Fitting a nanobody to a Treponema YopX domain protein

How can one binder suit a surface where oily side chains lie among charged ones? Covering nonpolar groups is favorable, but burying a charge without a partner is costly. This site on a YopX protein domain-containing protein from Treponema presents both.

Target sequence: MKNFKQYQYRRIMTKENKVADGDYKIEDSVTIRVKNGFLNDTTDEEGNLLPAIETTDGTHIEHWKNGVLHCDNEPAVIDHIDNYEEWWHNGLQVPSKK

Starting nanobody (VHH) sequence: QWQLVESGGGLVQAGGSLRLSCTASGFESRVYEMGWYRQTAGNEREWVAFITRFRFAEYADSVKGRFTISRDNAKNTVYLQMNSLKPEDTAVYYCAAAVLRNKPISEGYDYWGQGTPVTVSS

Here is the predicted structure of the unmutated complex.
Amino acid sequence: MKNFKQYQYRRIMTKENKVADGDYKIEDSVTIRVKNGFLNDTTDEEGNLLPAIETTDGTHIEHWKNGVLHCDNEPAVIDHIDNYEEWWHNGLQVPSKK
Amino acid sequence: QWQLVESGGGLVQAGGSLRLSCTASGFESRVYEMGWYRQTAGNEREWVAFITRFRFAEYADSVKGRFTISRDNAKNTVYLQMNSLKPEDTAVYYCAAAVLRNKPISEGYDYWGQGTPVTVSS
């Protein structure tokens, strides 16, 4: 896992998309995952899904697929602090499936 | 039509506190990052703080430990709690937003509020 200084966050999230694949942990507070040059969900060695963005305390989770928000059957954005969810399919916000 | 609506500015004595709010509405693209800048007459805008949707936040050294930025994702609202205010904090405070595009977040802040004046008297 690669540790980042806080200013590295903007390089991952901006138009300068030449960030190597890997897991980027920022200030021990959030992990951002890059695969194939995009924000992407990944998989651990045991086959478990790892979200493209997750806070260390587990309070905020985002699912991304090739640089867009996406999750098939669950919310793509989950925020446990504000009890807030967003549902996204291939970069388009959709109504909740619930 | 998109809006960034600031509130909470005013006059306060040194050592006092104020809480600024900024609510984003009417954006067709997802607002991902919000921040605060401030400006005094004759000077460039000075960055104060930013916060992302996952609550990663950063502060200018001049306000670190005194100001706290937070956000409510359900309301698309950012807050700046300003404590231990000094006369040097007197400025017009601007809310700014960056939106999510199809790829990475746009570079820099593309959207700005009208500003809310803050005066800290000695």

Every structure and effect on binding here is computed, not measured. Numbering is sequential along each chain, not by an antibody scheme. Swapped residues are the binder's, and the partners they touch are the target's. Each mutant is compared with the parent, the best design so far, and its swaps carry forward only if it becomes the parent.

Problem: Binder Tyr32 rests against Met13, Thr52 against Tyr9 and Pro104 against Thr14. Is swapping tyrosine 32 to arginine, threonine 52 to asparagine and proline 104 to serine likely to hurt the interaction?

Solution: Yes, it is predicted to hurt. Asn52 adds a hydrogen bond to Tyr9, but Arg32 and Ser104 only graze the target, and binder Ile105 leaves Met13. Lost nonpolar cover on this helix may outweigh the polar gains.

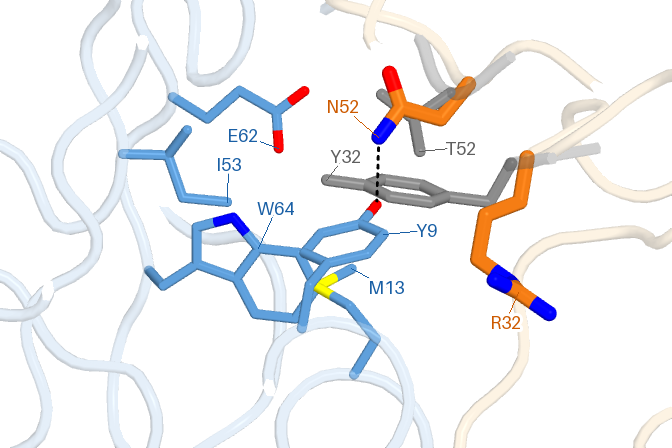
Tyrosine 32 to arginine and threonine 52 to asparagine near target Tyr9 and Met13, with old side chains gray, new ones orange and target residues blue. Throughout, dashed lines are the polar contacts of just the one model drawn; the text goes by what most predictions agree on, which may be fewer bonds.

Problem: Thr52 touches Tyr9, Glu58 touches Gln6 and Pro104 touches Thr14. Weaker or stronger: the mutant with threonine 52 to isoleucine, glutamate 58 to valine and proline 104 to tryptophan?

Solution: Neither, by prediction. Ile52 and Val58 keep the same partners, while Trp104 spreads over Met13, Thr14, Lys15, Phe38 and Leu39. The contacts do not explain why this brings no gain.

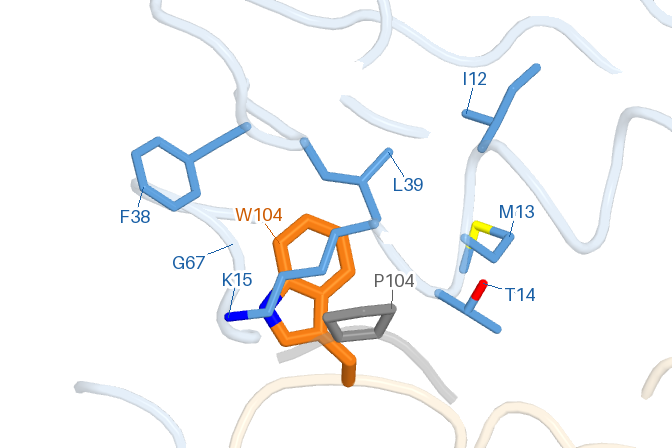
Proline 104 to tryptophan near target Met13, Thr14 and Phe38.

Problem: In CDR3, Lys103 has no lasting partner and Glu107 lies near Glu16. How is binding affected by lysine 103 to glycine and glutamate 107 to aspartate?

Solution: Positively, in the prediction, and this mutant becomes the parent. Gly103 brushes Thr14, and Asp107 brushes Tyr7 and Arg10. Some packing on target Tyr9 and Met13 is lost, but less repulsion from Glu16 or a more flexible loop may compensate.

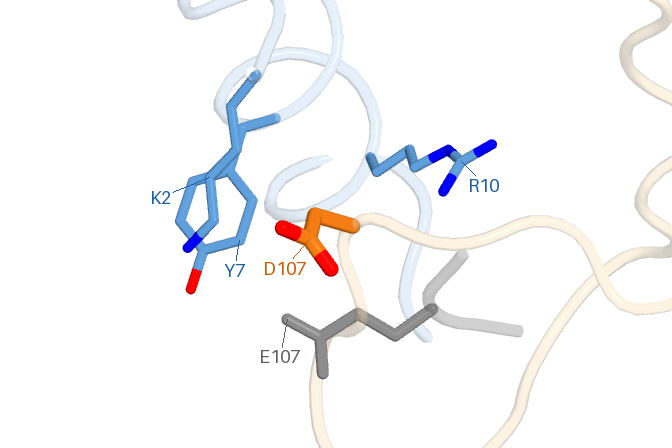
Glutamate 107 to aspartate near target Tyr7 and Arg10, with the old binder laid onto the new pose.

Problem: Also in CDR3, Arg101 skims Thr14 and Lys15, and Tyr109 skims Gln6 and Arg10. Do arginine 101 to valine and tyrosine 109 to lysine make the binder stick better?

Solution: No, predicted binding worsens. Neither new residue holds a contact, the binder shifts, and its Arg30 loses a salt bridge to Glu62. The old residues may help position the loop.

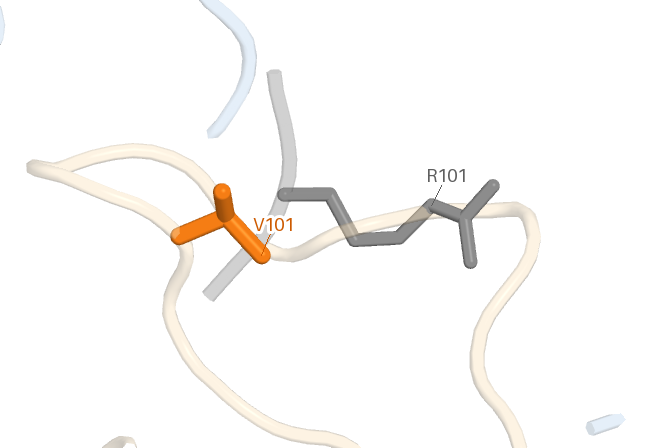
Arginine 101 to valine, with the old binder laid onto the new pose and no target residue close enough to draw.

Problem: In CDR2, Thr52 meets Tyr9, and Phe54 nestles among Tyr9, Val30, Ile53 and His60. Up, down or flat: binding after threonine 52 to asparagine and phenylalanine 54 to tyrosine?

Solution: Down, as modelled. Asn52 hydrogen-bonds to Gln6, and Tyr54 to Glu62, while binder Tyr32 loses its own bond to Glu62 and its Met13 contact. The two tyrosines may compete, though either swap could be responsible.

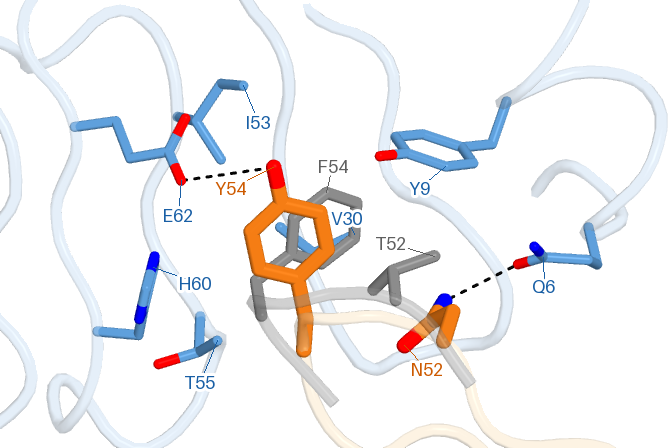
Phenylalanine 54 to tyrosine and threonine 52 to asparagine near target Gln6, Tyr9 and Glu62.

Problem: The parent's Glu58 sits near the like-charged Glu27. Does glutamate 58 to tyrosine improve or worsen binding?

Solution: It greatly worsens predicted binding. Tyr58 lies against Gln6, but the binder moves and its Arg30 loses Glu62 and Leu69. The bulky ring may not fit without disturbing distant contacts.

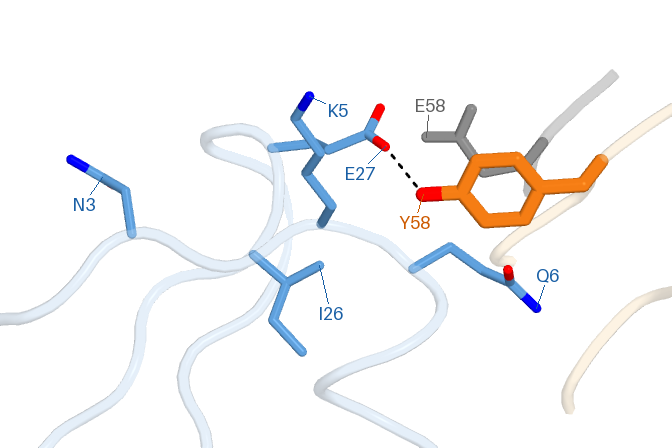
Glutamate 58 to tyrosine near target Gln6 and Glu27.

Problem: Arg30 in CDR1 pairs with Glu62 and Glu86 and touches Leu69 and Trp88. Phe54 occupies its largely nonpolar patch, and Glu58 neighbors Glu27. Are arginine 30 to lysine, phenylalanine 54 to leucine and glutamate 58 to arginine likely to hurt?

Solution: Yes, a large loss is predicted. Arg58 gains a salt bridge to Glu27, but Lys30 gives up Glu62 and Leu69, and Leu54 misses Tyr9. The smaller side chains at 30 and 54 probably cannot span as much surface.

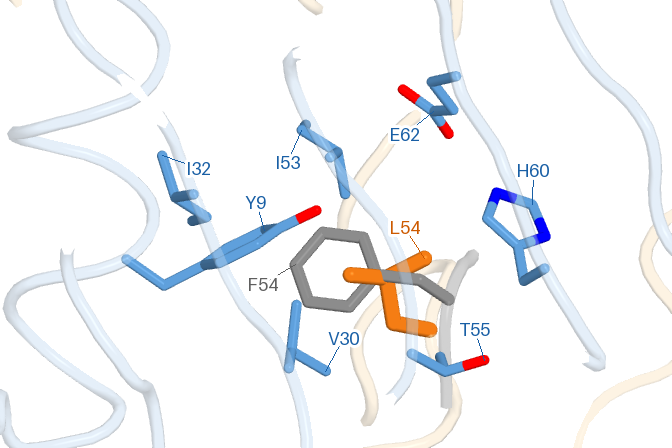
Phenylalanine 54 to leucine near target Tyr9, Val30 and Ile53.

Problem: Tyr32 touches Tyr9 and Met13 and hydrogen-bonds to Glu62, Glu33 engages Gln6 and Arg10, and Phe54 sits as before. Weaker or stronger: tyrosine 32 to asparagine, glutamate 33 to glutamine and phenylalanine 54 to tyrosine?

Solution: Weaker, by prediction. Asn32 and Gln33 lose hold of the target, Tyr54 leaves Tyr9, and the binder shifts. Removing both a ring and a charge plausibly unmoors CDR1.

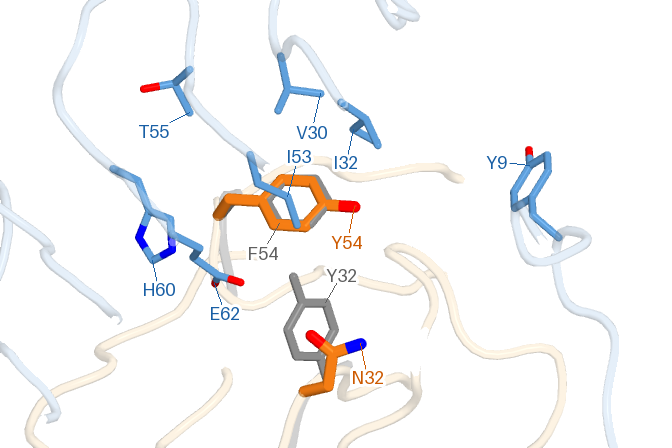
Phenylalanine 54 to tyrosine and tyrosine 32 to asparagine near target Tyr9, His60 and Glu62.

Problem: Phe54 covers its patch, Gly103 grazes Thr14, and Gly108 makes a backbone hydrogen bond to Arg10. How is binding affected by phenylalanine 54 to methionine, glycine 103 to alanine and glycine 108 to asparagine?

Solution: Negatively, as computed. Met54 keeps the ring's partners, but Ala103 and Asn108 make no lasting contact. The loop may need glycine's freedom, or the patch may prefer a rigid ring.

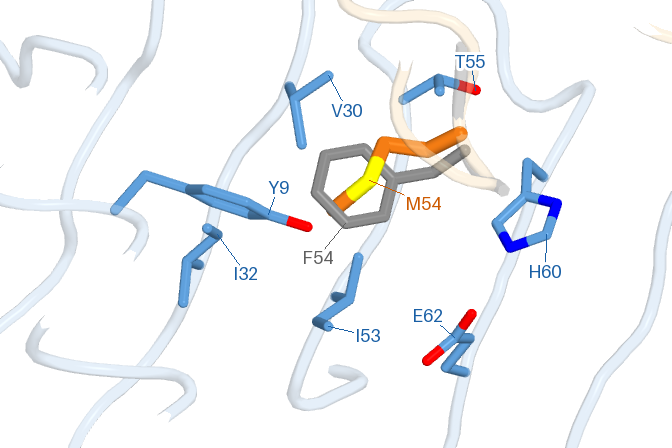
Phenylalanine 54 to methionine near target Tyr9, Val30, Ile53 and His60.

Problem: Binder Arg53 hydrogen-bonds to Tyr84 and forms a salt bridge with Glu86. Does arginine 53 to proline make the binder stick better?

Solution: Yes, predicted binding improves, giving a new parent. Pro53 only brushes His60, Glu62 and Asp79, but binder Phe50 and Phe56 regain Tyr9. Proline may stiffen CDR2 in a shape that seats these rings.

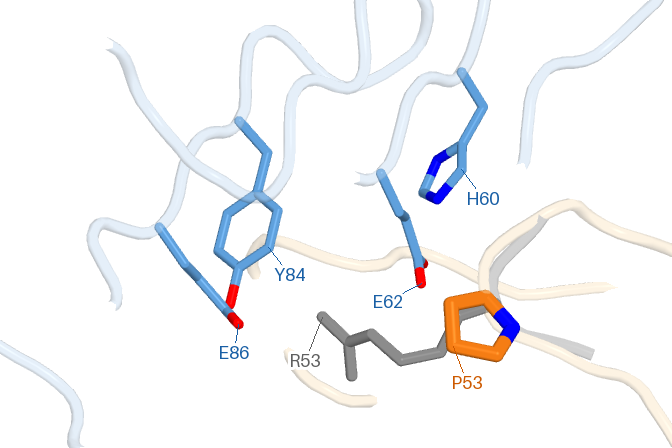
Arginine 53 to proline near target His60, Glu62, Tyr84 and Glu86.

Problem: Arg30 now pairs with Glu86 and lies along Leu69 and Trp88. Up, down or flat: binding after arginine 30 to histidine?

Solution: Roughly flat, as modelled. His30 hydrogen-bonds to Glu86 and keeps Trp88, so a polar ring can apparently stand in for the charge.

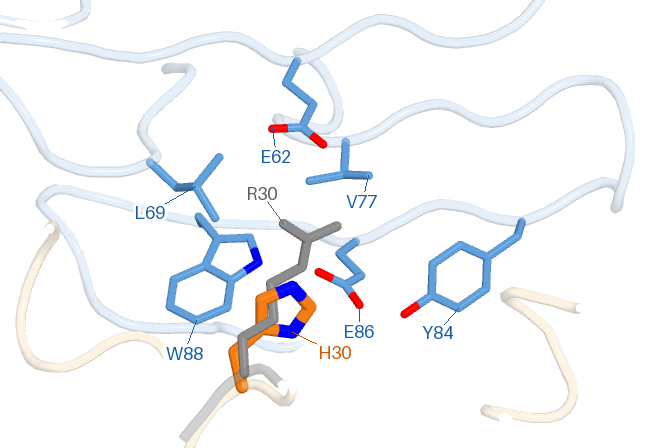
Arginine 30 to histidine near target Leu69, Glu86 and Trp88.

Problem: Tyr32 contacts Met13, Glu62 and Trp64, Pro53 skims His60, Glu62 and Asp79, and Pro104 meets Thr14. Do tyrosine 32 to arginine, proline 53 to arginine and proline 104 to serine improve or worsen binding?

Solution: They worsen predicted binding. Arg32 pairs with Glu62 and Arg53 with Glu86, but packing against Met13, Trp64 and Thr14 disappears. The salt bridges seemingly cannot repay that loss.

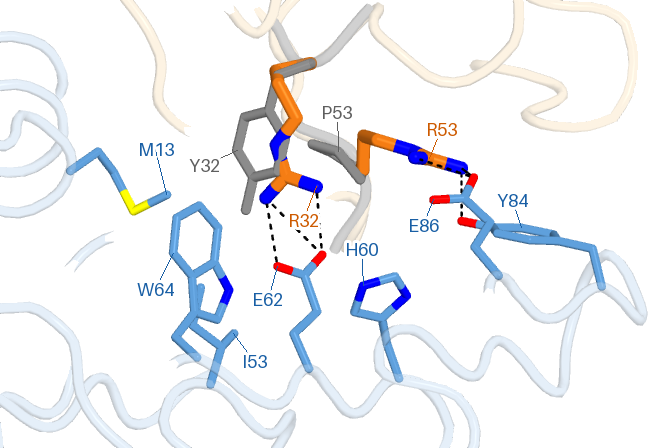
Tyrosine 32 to arginine and proline 53 to arginine near target Met13, Glu62 and Glu86.

Problem: Asp107 makes a backbone hydrogen bond to Arg10. Is aspartate 107 to glutamine likely to hurt?

Solution: No, binding is expected to stay about the same. Gln107 settles against Thr14 and Glu16, perhaps offsetting the backbone bonds to Arg10 lost here and at binder Ser106.

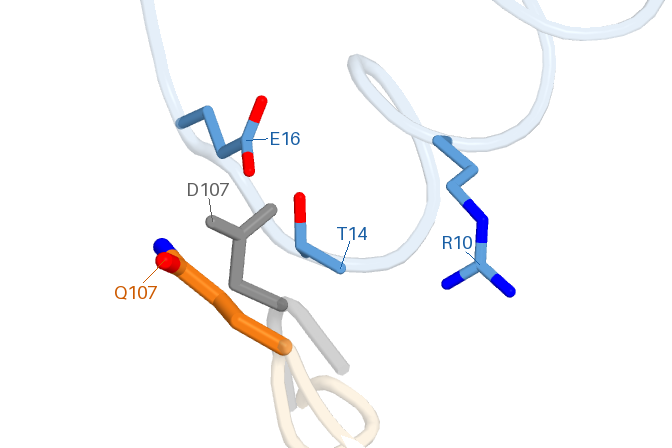
Aspartate 107 to glutamine near target Arg10, Thr14 and Glu16.

Problem: Arg55 in CDR2 bridges Asp79 and Asp82 and leans on Ile81, while Tyr59 has no regular partner. Weaker or stronger: arginine 55 to leucine with tyrosine 59 to aspartate?

Solution: Far weaker, by prediction. Leu55 merely grazes Ile81, and Asp59 finds no partner. Leaving the target's aspartates unpaired is the likely cost, although the swap at 59 may contribute.

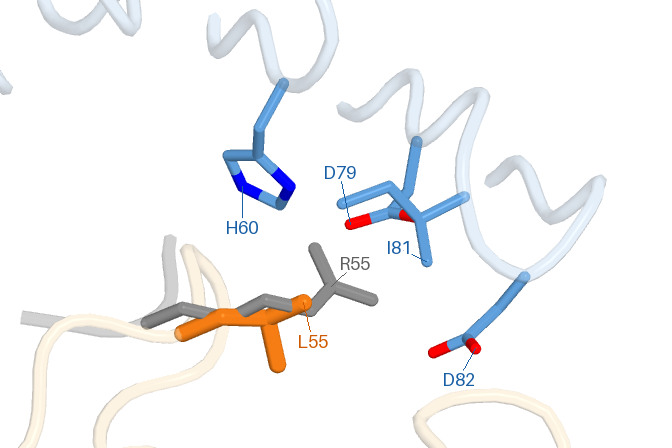
Arginine 55 to leucine near target Asp79, Ile81 and Asp82.

Problem: Pro53 touches the target only lightly, Glu58 hydrogen-bonds to Asn3 near Glu27, and Pro104 rests on Thr14. How is binding affected by proline 53 to arginine, glutamate 58 to glutamine and proline 104 to lysine?

Solution: Positively, as computed, so this becomes the parent. Arg53 bridges Glu62 and Glu86, Gln58 hydrogen-bonds to Glu27, and Lys104 pairs with Glu16. Better matching of these acids probably helps, but no swap can be credited alone.

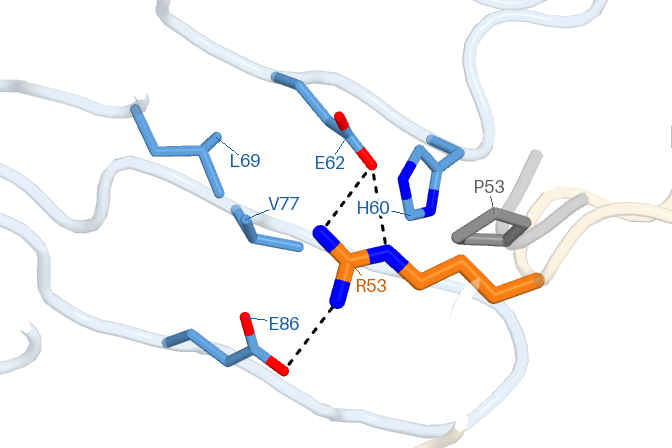
Proline 53 to arginine near target Glu62, Val77 and Glu86.

Problem: Leu100 in CDR3 presses against Leu69 and Trp88. Does leucine 100 to methionine make the binder stick better?

Solution: No, predicted binding is worse. Met100 keeps both partners, but binder Asp107 loses a salt bridge to Lys15. Branched leucine may steady the loop better than flexible methionine.

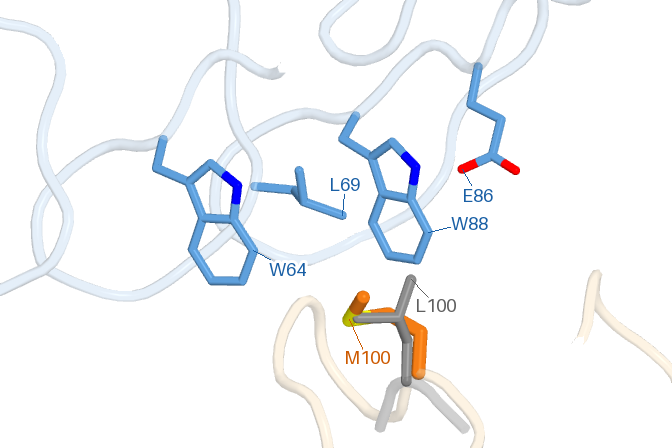
Leucine 100 to methionine near target Leu69 and Trp88.

The best design is predicted to bind far better than the start. It carries glutamate 58 to glutamine, lysine 103 to glycine, proline 104 to lysine and glutamate 107 to aspartate, with position 53 back at arginine.

Final sequence: QWQLVESGGGLVQAGGSLRLSCTASGFESRVYEMGWYRQTAGNEREWVAFITRFRFAQYADSVKGRFTISRDNAKNTVYLQMNSLKPEDTAVYYCAAAVLRNGKISDGYDYWGQGTPVTVSS

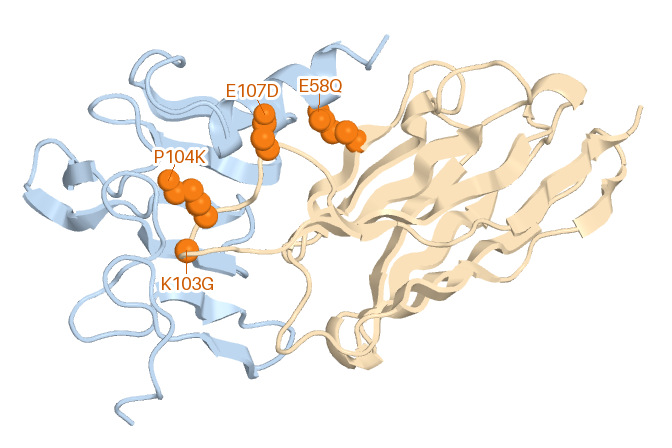
The final complex, with the target pale blue, the binder pale orange and side chains that differ from the start as orange spheres.

What does this target want? The predictions favor nonpolar anchors on the binder: Tyr32 on Met13 with a hydrogen bond to Glu62, Phe54 on Val30, Ile53 and His60, Phe50 and Phe56 around Tyr9, and Leu100 on Leu69 and Trp88. Around these they favor matched polar groups: Arg55 for Asp79 and Asp82, Glu33 for Arg10, Gln58 for Glu27 and Lys104 for Glu16. Binder position 30 accepts arginine or histidine, and 107 aspartate or glutamine. At 53, proline wins as a lone swap, although the best combination has arginine.

The predictions disfavor tyrosine at 58 and methionine at 100. Less certainly, since those swaps come in groups, they argue against replacing Tyr32, Phe54, Arg55 or the glycines at 103 and 108.